Target, a DUF3168 domain-containing protein from Staphylococcaceae: MTTELYLEDWLEIVRENLVVKLEGLVDEDKFFKFSVPDEMTDDELSPCVRINLADMRPNNWAGDEVIGYYYEFLIDVWHKDYHQAFVIGQHIQQALREMNFRQTSPVFDEDEDTDLYRDSRTYAGNILI

Starting design, a 72-residue minibinder: VSERRRLLRGFFDEIFGLLKKPGVSEETLMRKVDEIARRYREKFRSEKMKRIIKHSVRHVAFQLLLNYLASQ

Folding the sequences together gives this model.
Amino acid sequence: MTTELYLEDWLEIVRENLVVKLEGLVDEDKFFKFSVPDEMTDDELSPCVRINLADMRPNNWAGDEVIGYYYEFLIDVWHKDYHQAFVIGQHIQQALREMNFRQTSPVFDEDEDTDLYRDSRTYAGNILI
Amino acid sequence: VSERRRLLRGFFDEIFGLLKKPGVSEETLMRKVDEIARRYREKFRSEKMKRIIKHSVRHVAFQLLLNYLASQ
Repeated sequence: MTTELYLEDWLEIVRENLVVKLEGLVDEDKFFKFSVPDEMTDDELSPCVRINLADMRPNNWAGDEVIGYYYEFLIDVWHKDYHQAFVIGQHIQQALREMNFRQTSPVFDEDEDTDLYRDSRTYAGNILI
Repeated sequence: VSERRRLLRGFFDEIFGLLKKPGVSEETLMRKVDEIARRYREKFRSEKMKRIIKHSVRHVAFQLLLNYLASQ
């Protein structure tokens, strides 16, 4: 069993929790891990959420054995309406805070080649392996 | 909303909700973690869902321990 398999379980836990918490704001088939499908149009992408790993490093030990990691997630929201992207981002922030993951970056509104706005934030916490 | 999704929502609300209970002792919270884990483990049949339950329960137990140690 590898750290990559354990990490994917955690990305799935985050995704499933956000699907639940964002019911009515983002359709459950619009939560992606790692990448957004290339074939989707701007209309199909608005709104959607992407969950990615930004950092992972050992942070907790029992003696000389690692028992916990610092994880940092990057979560993007795309929406045709700037305010709605921000609102969805605020809901995500609250859902992750309830899991003891804290926002670690300011809201980034990066330039896009699309007509969509993007709310991009990082969140971090300690995860026991 | 499917039955699986409804059950998962209930589980997430209960287990992560334990992290928001000020004034409750660590011993009481850990007992609640065990009770929630037992109740929901029986409700999901897929191995994927069982792993999600297991990891979420361990995470909350770990966070409760960290909170207790920080309060000493």

The binder met the target through its first and third helices. Helix 1 lay along target residues E16 to K21 and reached E98 to N100. Helix 3 ran from a largely acidic stretch of the target (D9 to E16), past W10 and F101, to the strand spanning N126 to I129. All structures and binding effects described here are model predictions, and experiments might show otherwise. Each trial was compared with the best design up to that point, called the reference.

Trial 1 made the replacement H59R in helix 3, where the histidine rested against target W10 and F101 and hydrogen-bonded to the backbone of M99. Predicted affinity was lower. The variant could not be placed reliably on the target, possibly because a long, charged side chain fits poorly among these aromatic residues. H59 was retained.

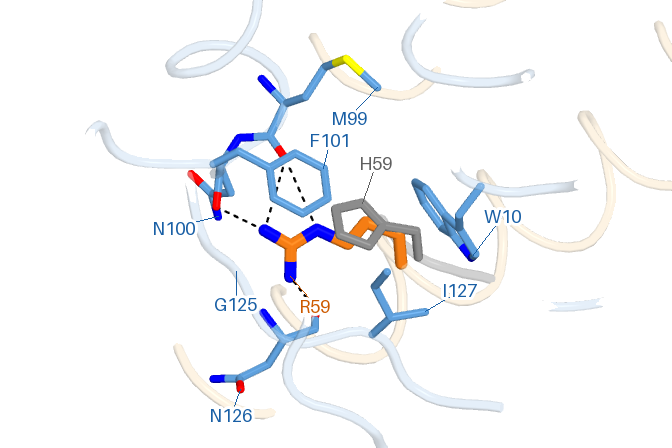
H59R near target W10, M99 and F101, with the old side chain in gray, the new one in orange and target residues in blue. Dashes in these pictures mark polar contacts in a single prediction; the description keeps to bonds found in a majority of the models.

Trial 2 introduced H55Y, one turn earlier. The histidine touched target Y6, D9, W10 and I13, with a hydrogen bond to D9. The variant was expected to be a stronger binder and became the reference. Tyrosine kept contact with Y6, D9 and W10 but lost I13 and the hydrogen bond, while binder R58 gained contact with target L128. A larger ring may suit this partly aromatic patch well enough to outweigh the lost bond.

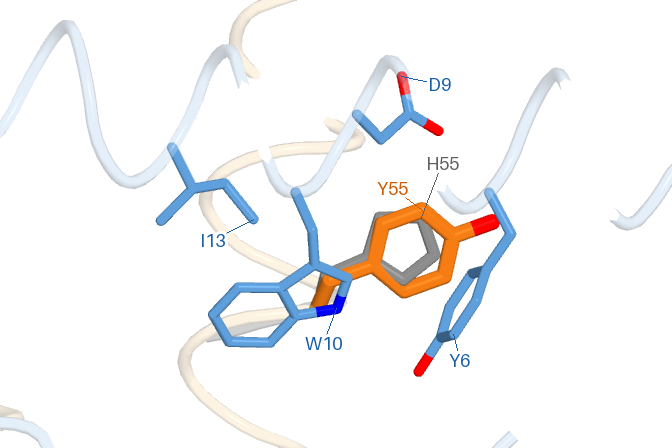
H55Y with target Y6, D9, W10 and I13.

Trial 3 tested H59L, again replacing the histidine that contacted target W10, F101 and the M99 backbone. Predicted affinity was much lower, and no dependable binding mode emerged. Leucine is hydrophobic but cannot form a side-chain hydrogen bond. Together with the arginine result, this suggested that the site favors a compact ring that can both pack and hydrogen-bond.

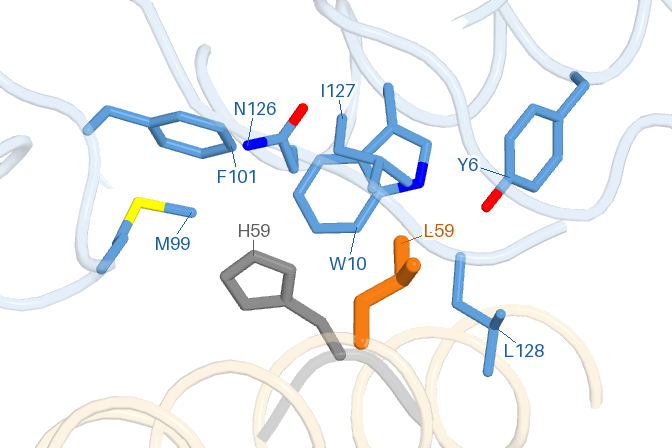
H59L, overlaid on the earlier design's pose, near target W10, M99 and F101.

In trial 4, F16M replaced the helix 1 phenylalanine lying against target M99. The change was computed to be strongly unfavorable, and the position of the binder became uncertain. Methionine preserves hydrophobicity, so the bulk and rigidity of the ring were probably what mattered.

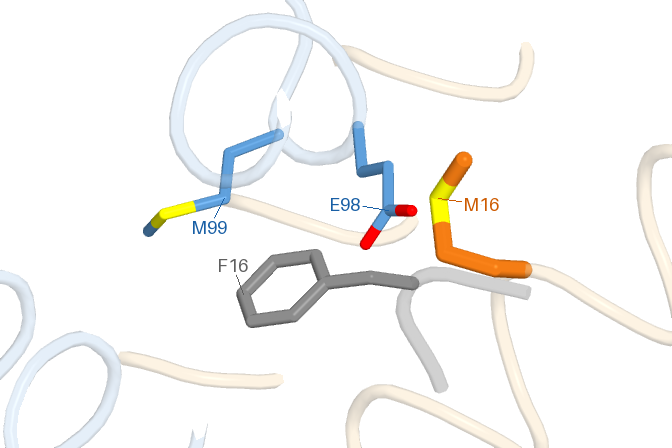
F16M, superimposed on the earlier pose, beside target E98 and M99.

Trial 5 made the replacement D13S in helix 1, where the aspartate formed a salt bridge with target K21. Predicted affinity was essentially unchanged, and the reference stood. Serine made no persistent contact with the target, which implied that the salt bridge contributed little.

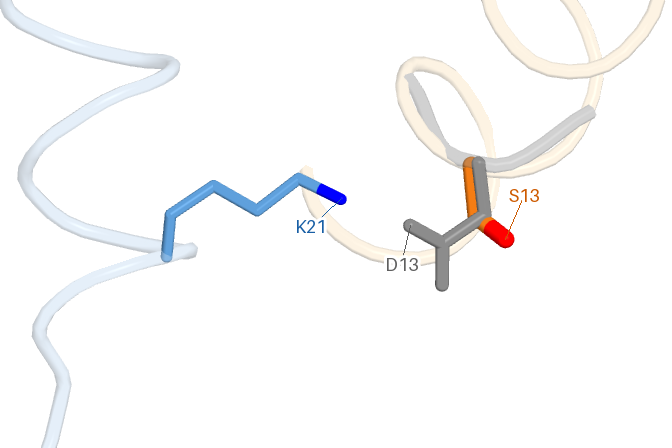
D13S and target K21.

Trial 6 combined R5H/F12K in helix 1. In the reference, R5 touched target V20 and formed a salt bridge with E28, while F12 lay against target E16 and N17. This variant was expected to be a much weaker binder, and its complex could not be modelled with confidence. Shortening the arginine or putting a charge in place of the ring could each have been responsible, and the trial did not separate them.

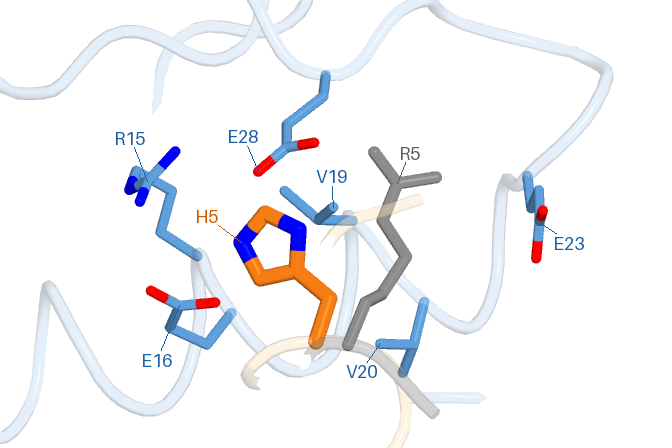
R5H, overlaid on the earlier pose, near target V19, V20 and E28.

Trial 7 examined D13N, another replacement of the aspartate paired with target K21. It was computed to be about neutral and was not adopted. Asparagine hydrogen-bonded to that lysine instead. As with serine, the negative charge appeared dispensable.

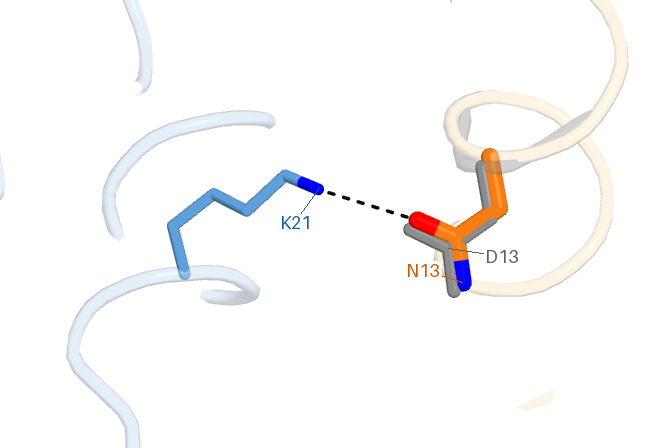
D13N beside target K21.

Trial 8 paired R51N/F62Y in helix 3. R51 formed a salt bridge with target D9, and F62 rested on target N126 and L128. Predicted affinity stayed about the same, as did the reference. N51 only grazed D9, whereas Y62 hydrogen-bonded to target N60 and lay across N126, I127 and L128. Binder R58 lost its contact with L128. The two replacements may each have been neutral, or their effects may have cancelled.

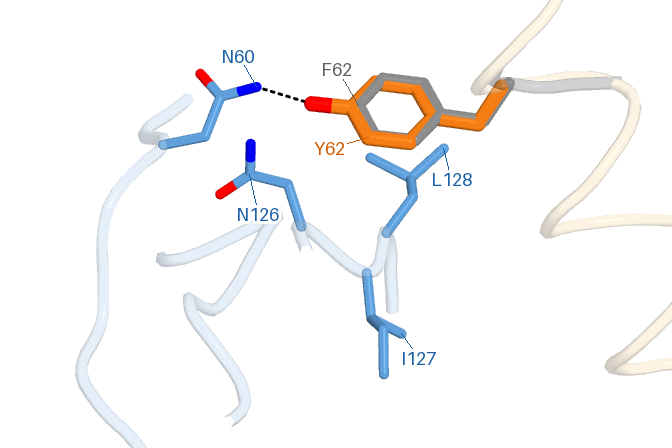
F62Y with target N60, N126, I127 and L128.

In trial 9, L19F altered a helix 1 leucine that touched target N100. The replacement was expected to reduce affinity and was dropped. Phenylalanine also touched N100, so the contacts did not explain the loss, although the larger ring gained no new partner.

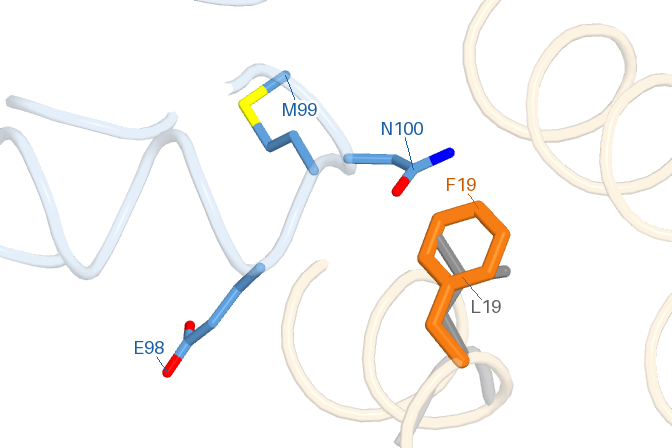
L19F near target E98, M99 and N100.

Trial 10 introduced R5I/K21L. Binder R5 contacted target V20 and paired with E28, while binder K21, in the loop after helix 1, had no lasting contact with the target. The combination was computed to be favorable and was carried forward with H55Y. I5 settled against target V19, L21 still made no steady contact, and binder F12 gained target V20. Better hydrophobic packing around the two valines is a plausible reason, but neither replacement was tested alone. The salt bridge from R5 was evidently not essential.

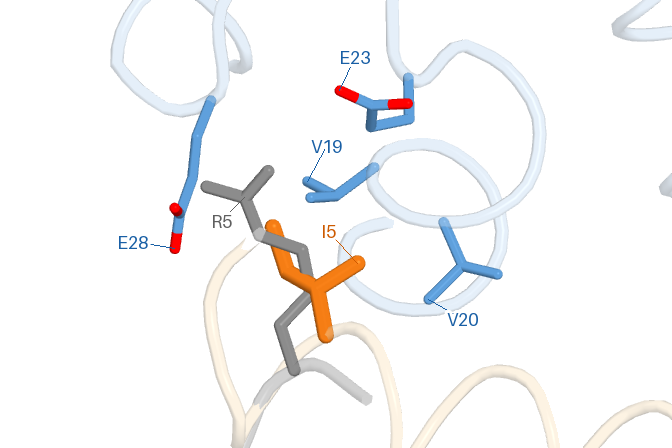
R5I near target V19, V20, E23 and E28.

Trial 11 tested F12V, at a ring that now covered target E16, N17 and V20. Predicted affinity was lower, and F12 stayed. Valine only brushed target N17 and K21, and new contacts from binder I5 to target E28 and binder L8 to target V20 did not compensate. The position seemed to need a large hydrophobic side chain, which would also fit the earlier result for the variant containing F12K.

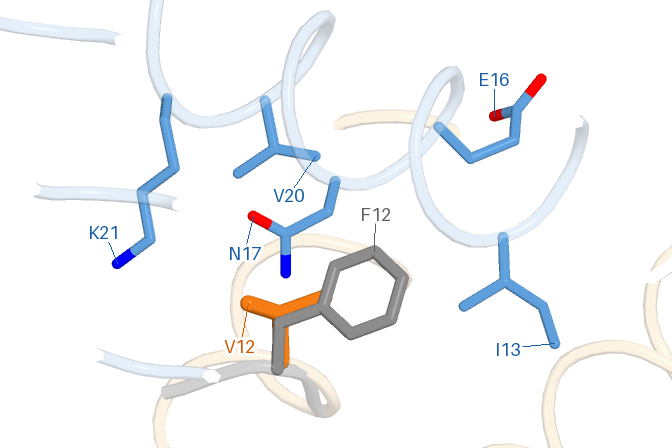
F12V among target E16, N17, V20 and K21.

Trial 12 made the replacement R9L in helix 1. The arginine lay against target V20 and formed a salt bridge with E23. The variant was expected to be a far weaker binder, with no well-defined placement on the target. Leucine might pack on a valine, but it offers nothing to the glutamate, so loss of the charge pair was a likely cause.

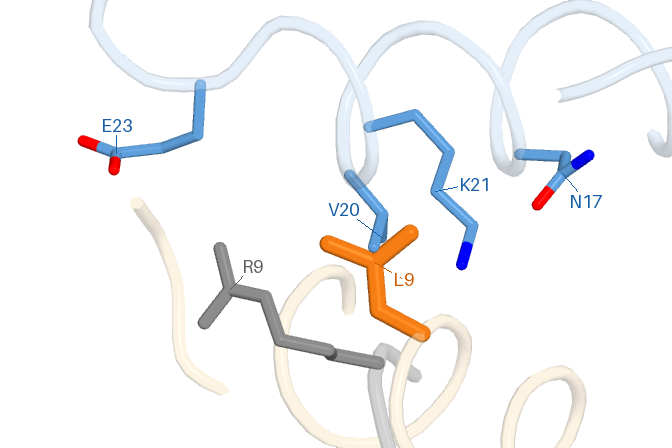
R9L, superimposed on the earlier pose, near target V20 and E23.

Trial 13 examined F62Y by itself. In the current reference, the phenylalanine touched target N60, G68, N126, I127 and L128. Predicted affinity hardly moved, and F62 was kept. Tyrosine again hydrogen-bonded to N60 and covered N126 to L128, but it lost G68. Either ring appeared to suit this strand surface, with no net gain from the hydroxyl.

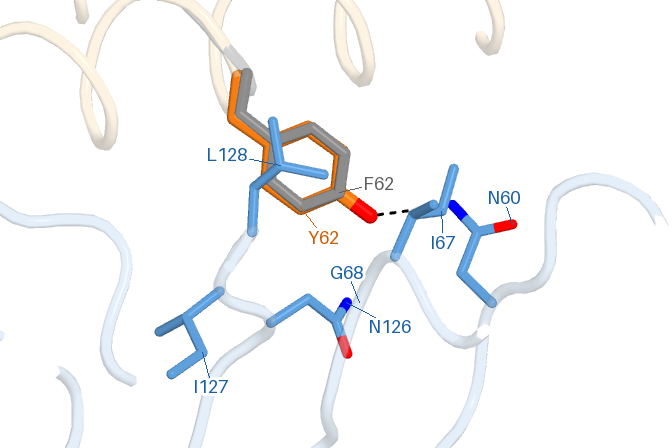
F62Y with target N60, G68 and N126 to L128.

In trial 14, I52Q replaced a helix 3 isoleucine in contact with target I13 and E16. The change was computed to be highly unfavorable and left the binding mode unresolved. A polar amide is probably a poor substitute for a branched hydrocarbon against I13 and the aliphatic part of E16.

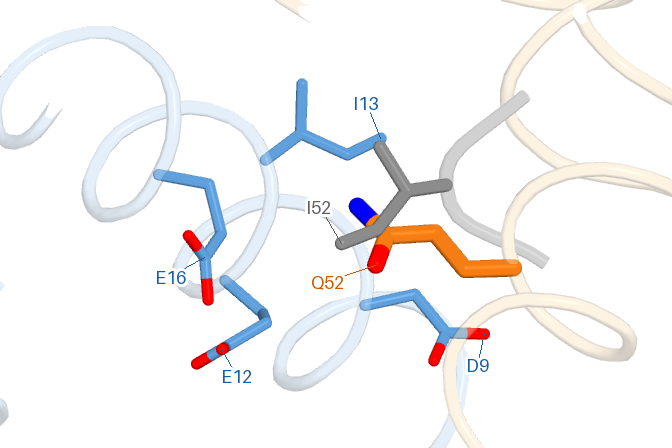
I52Q, overlaid on the earlier pose, near target E12, I13 and E16.

Trial 15 introduced F16V at the phenylalanine resting on target M99. It was expected to reduce affinity sharply. Valine still touched M99, and also E98, but contacts shifted elsewhere. Binder F12 lost target V20, while binder L8, M49 and I52 gained target V20, E16 and E12, respectively. Since methionine had also fared badly here, the full ring may be needed to seat helix 1.

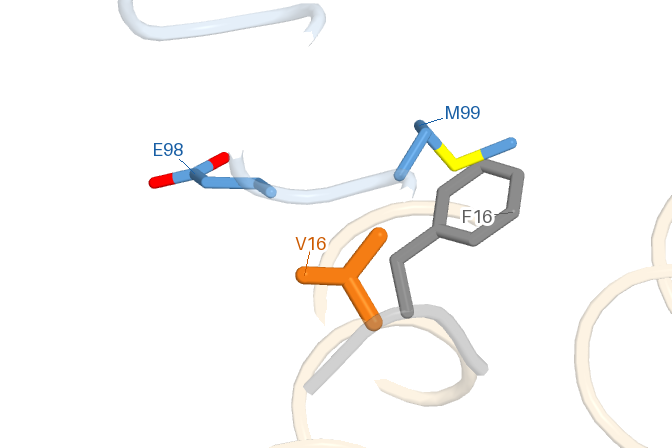
F16V beside target E98 and M99.

Trial 16 tested Q63F in helix 3. The glutamine lay against target N100 and hydrogen-bonded both to it and to the N126 backbone. Predicted affinity was far lower. Phenylalanine still touched N100 but could make neither bond, and the adjacent binder F62 lost target N126 and I127, although binder R58 gained target I129. The amide probably anchored this part of the helix and helped position its aromatic neighbor.

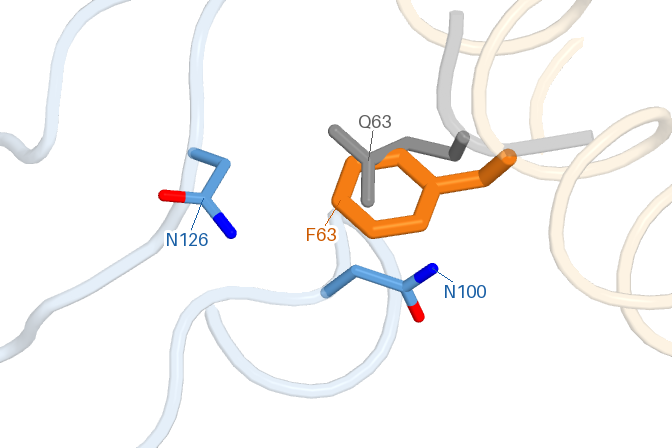
Q63F with target N100 and N126.

Trial 17 made the replacement R9F, at the arginine that touched target V20 and paired with E23. This was computed to be strongly unfavorable, and no trustworthy complex was obtained. With both an aliphatic and an aromatic substitute faring poorly, the reach and charge of arginine seemed more important than hydrophobic bulk.

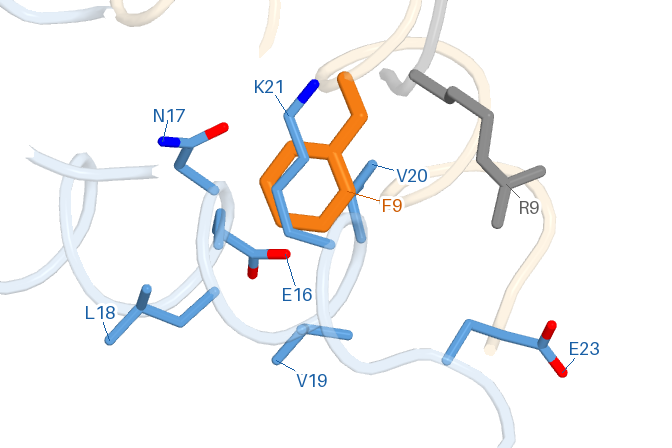
R9F, superimposed on the earlier pose, near target V20, K21 and E23.

Trial 18 introduced D34E in helix 2, where the aspartate had no steady contact with the target. The replacement was expected to enhance affinity, and the variant became the reference. Glutamate likewise stayed clear of the target, though binder L8 gained contact with target V20. No direct contact explained the result. Glutamate favors helices more than aspartate does, so it may have acted through the binder's own fold.

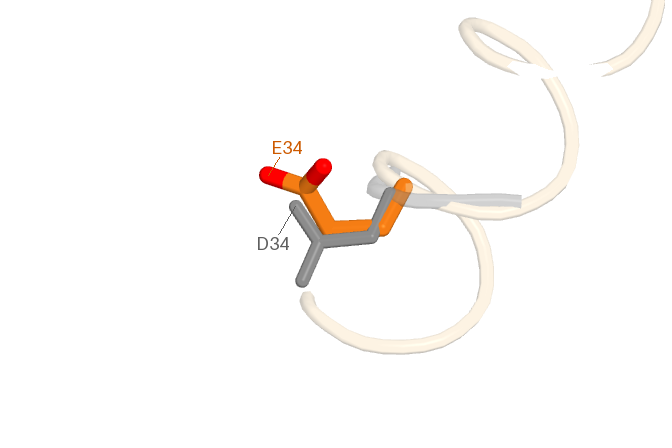
D34E, with no target residue close enough to be drawn.

The best design overall carried R5I/K21L/D34E/H55Y. It was expected to be a much stronger binder than the starting design, and its interface was modelled with confidence.

Final design: VSERIRLLRGFFDEIFGLLKLPGVSEETLMRKVEEIARRYREKFRSEKMKRIIKYSVRHVAFQLLLNYLASQ

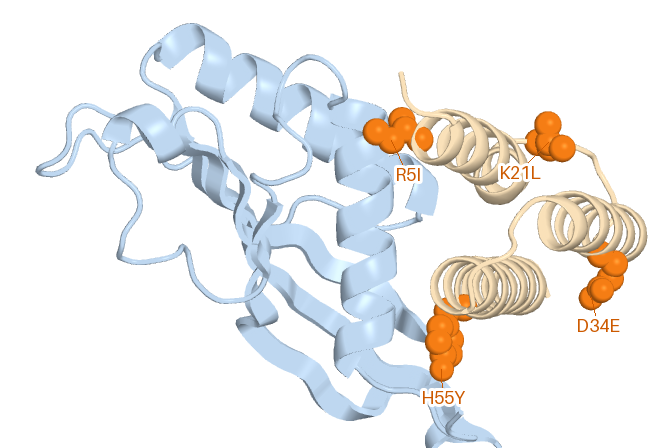
The final complex, with the target in pale blue, the binder in pale orange and side chains that differ from the start as orange spheres.

Against this target, the predictions favored large hydrophobic residues combined with a few precisely placed polar groups. On binder helix 1, they favored F12 over target E16, N17 and V20, F16 against target M99, and R9 reaching target E23. On helix 3, they favored hydrophobic I52 beside target I13 and E16, and tyrosine over histidine at position 55, facing the target helix around D9. They also favored H59 between target W10 and F101, phenylalanine or tyrosine at position 62 on the target strand, and Q63 bonding to target N100 and the N126 backbone. The salt bridges from binder positions 5, 13 and 51 appeared expendable, though only position 13 was varied alone. The changes to avoid, on these predictions, were shrinking F12 or F16, enlarging L19, making I52 polar, putting arginine at position 59, and trading the polar groups of R9, H59 or Q63 for hydrophobic ones.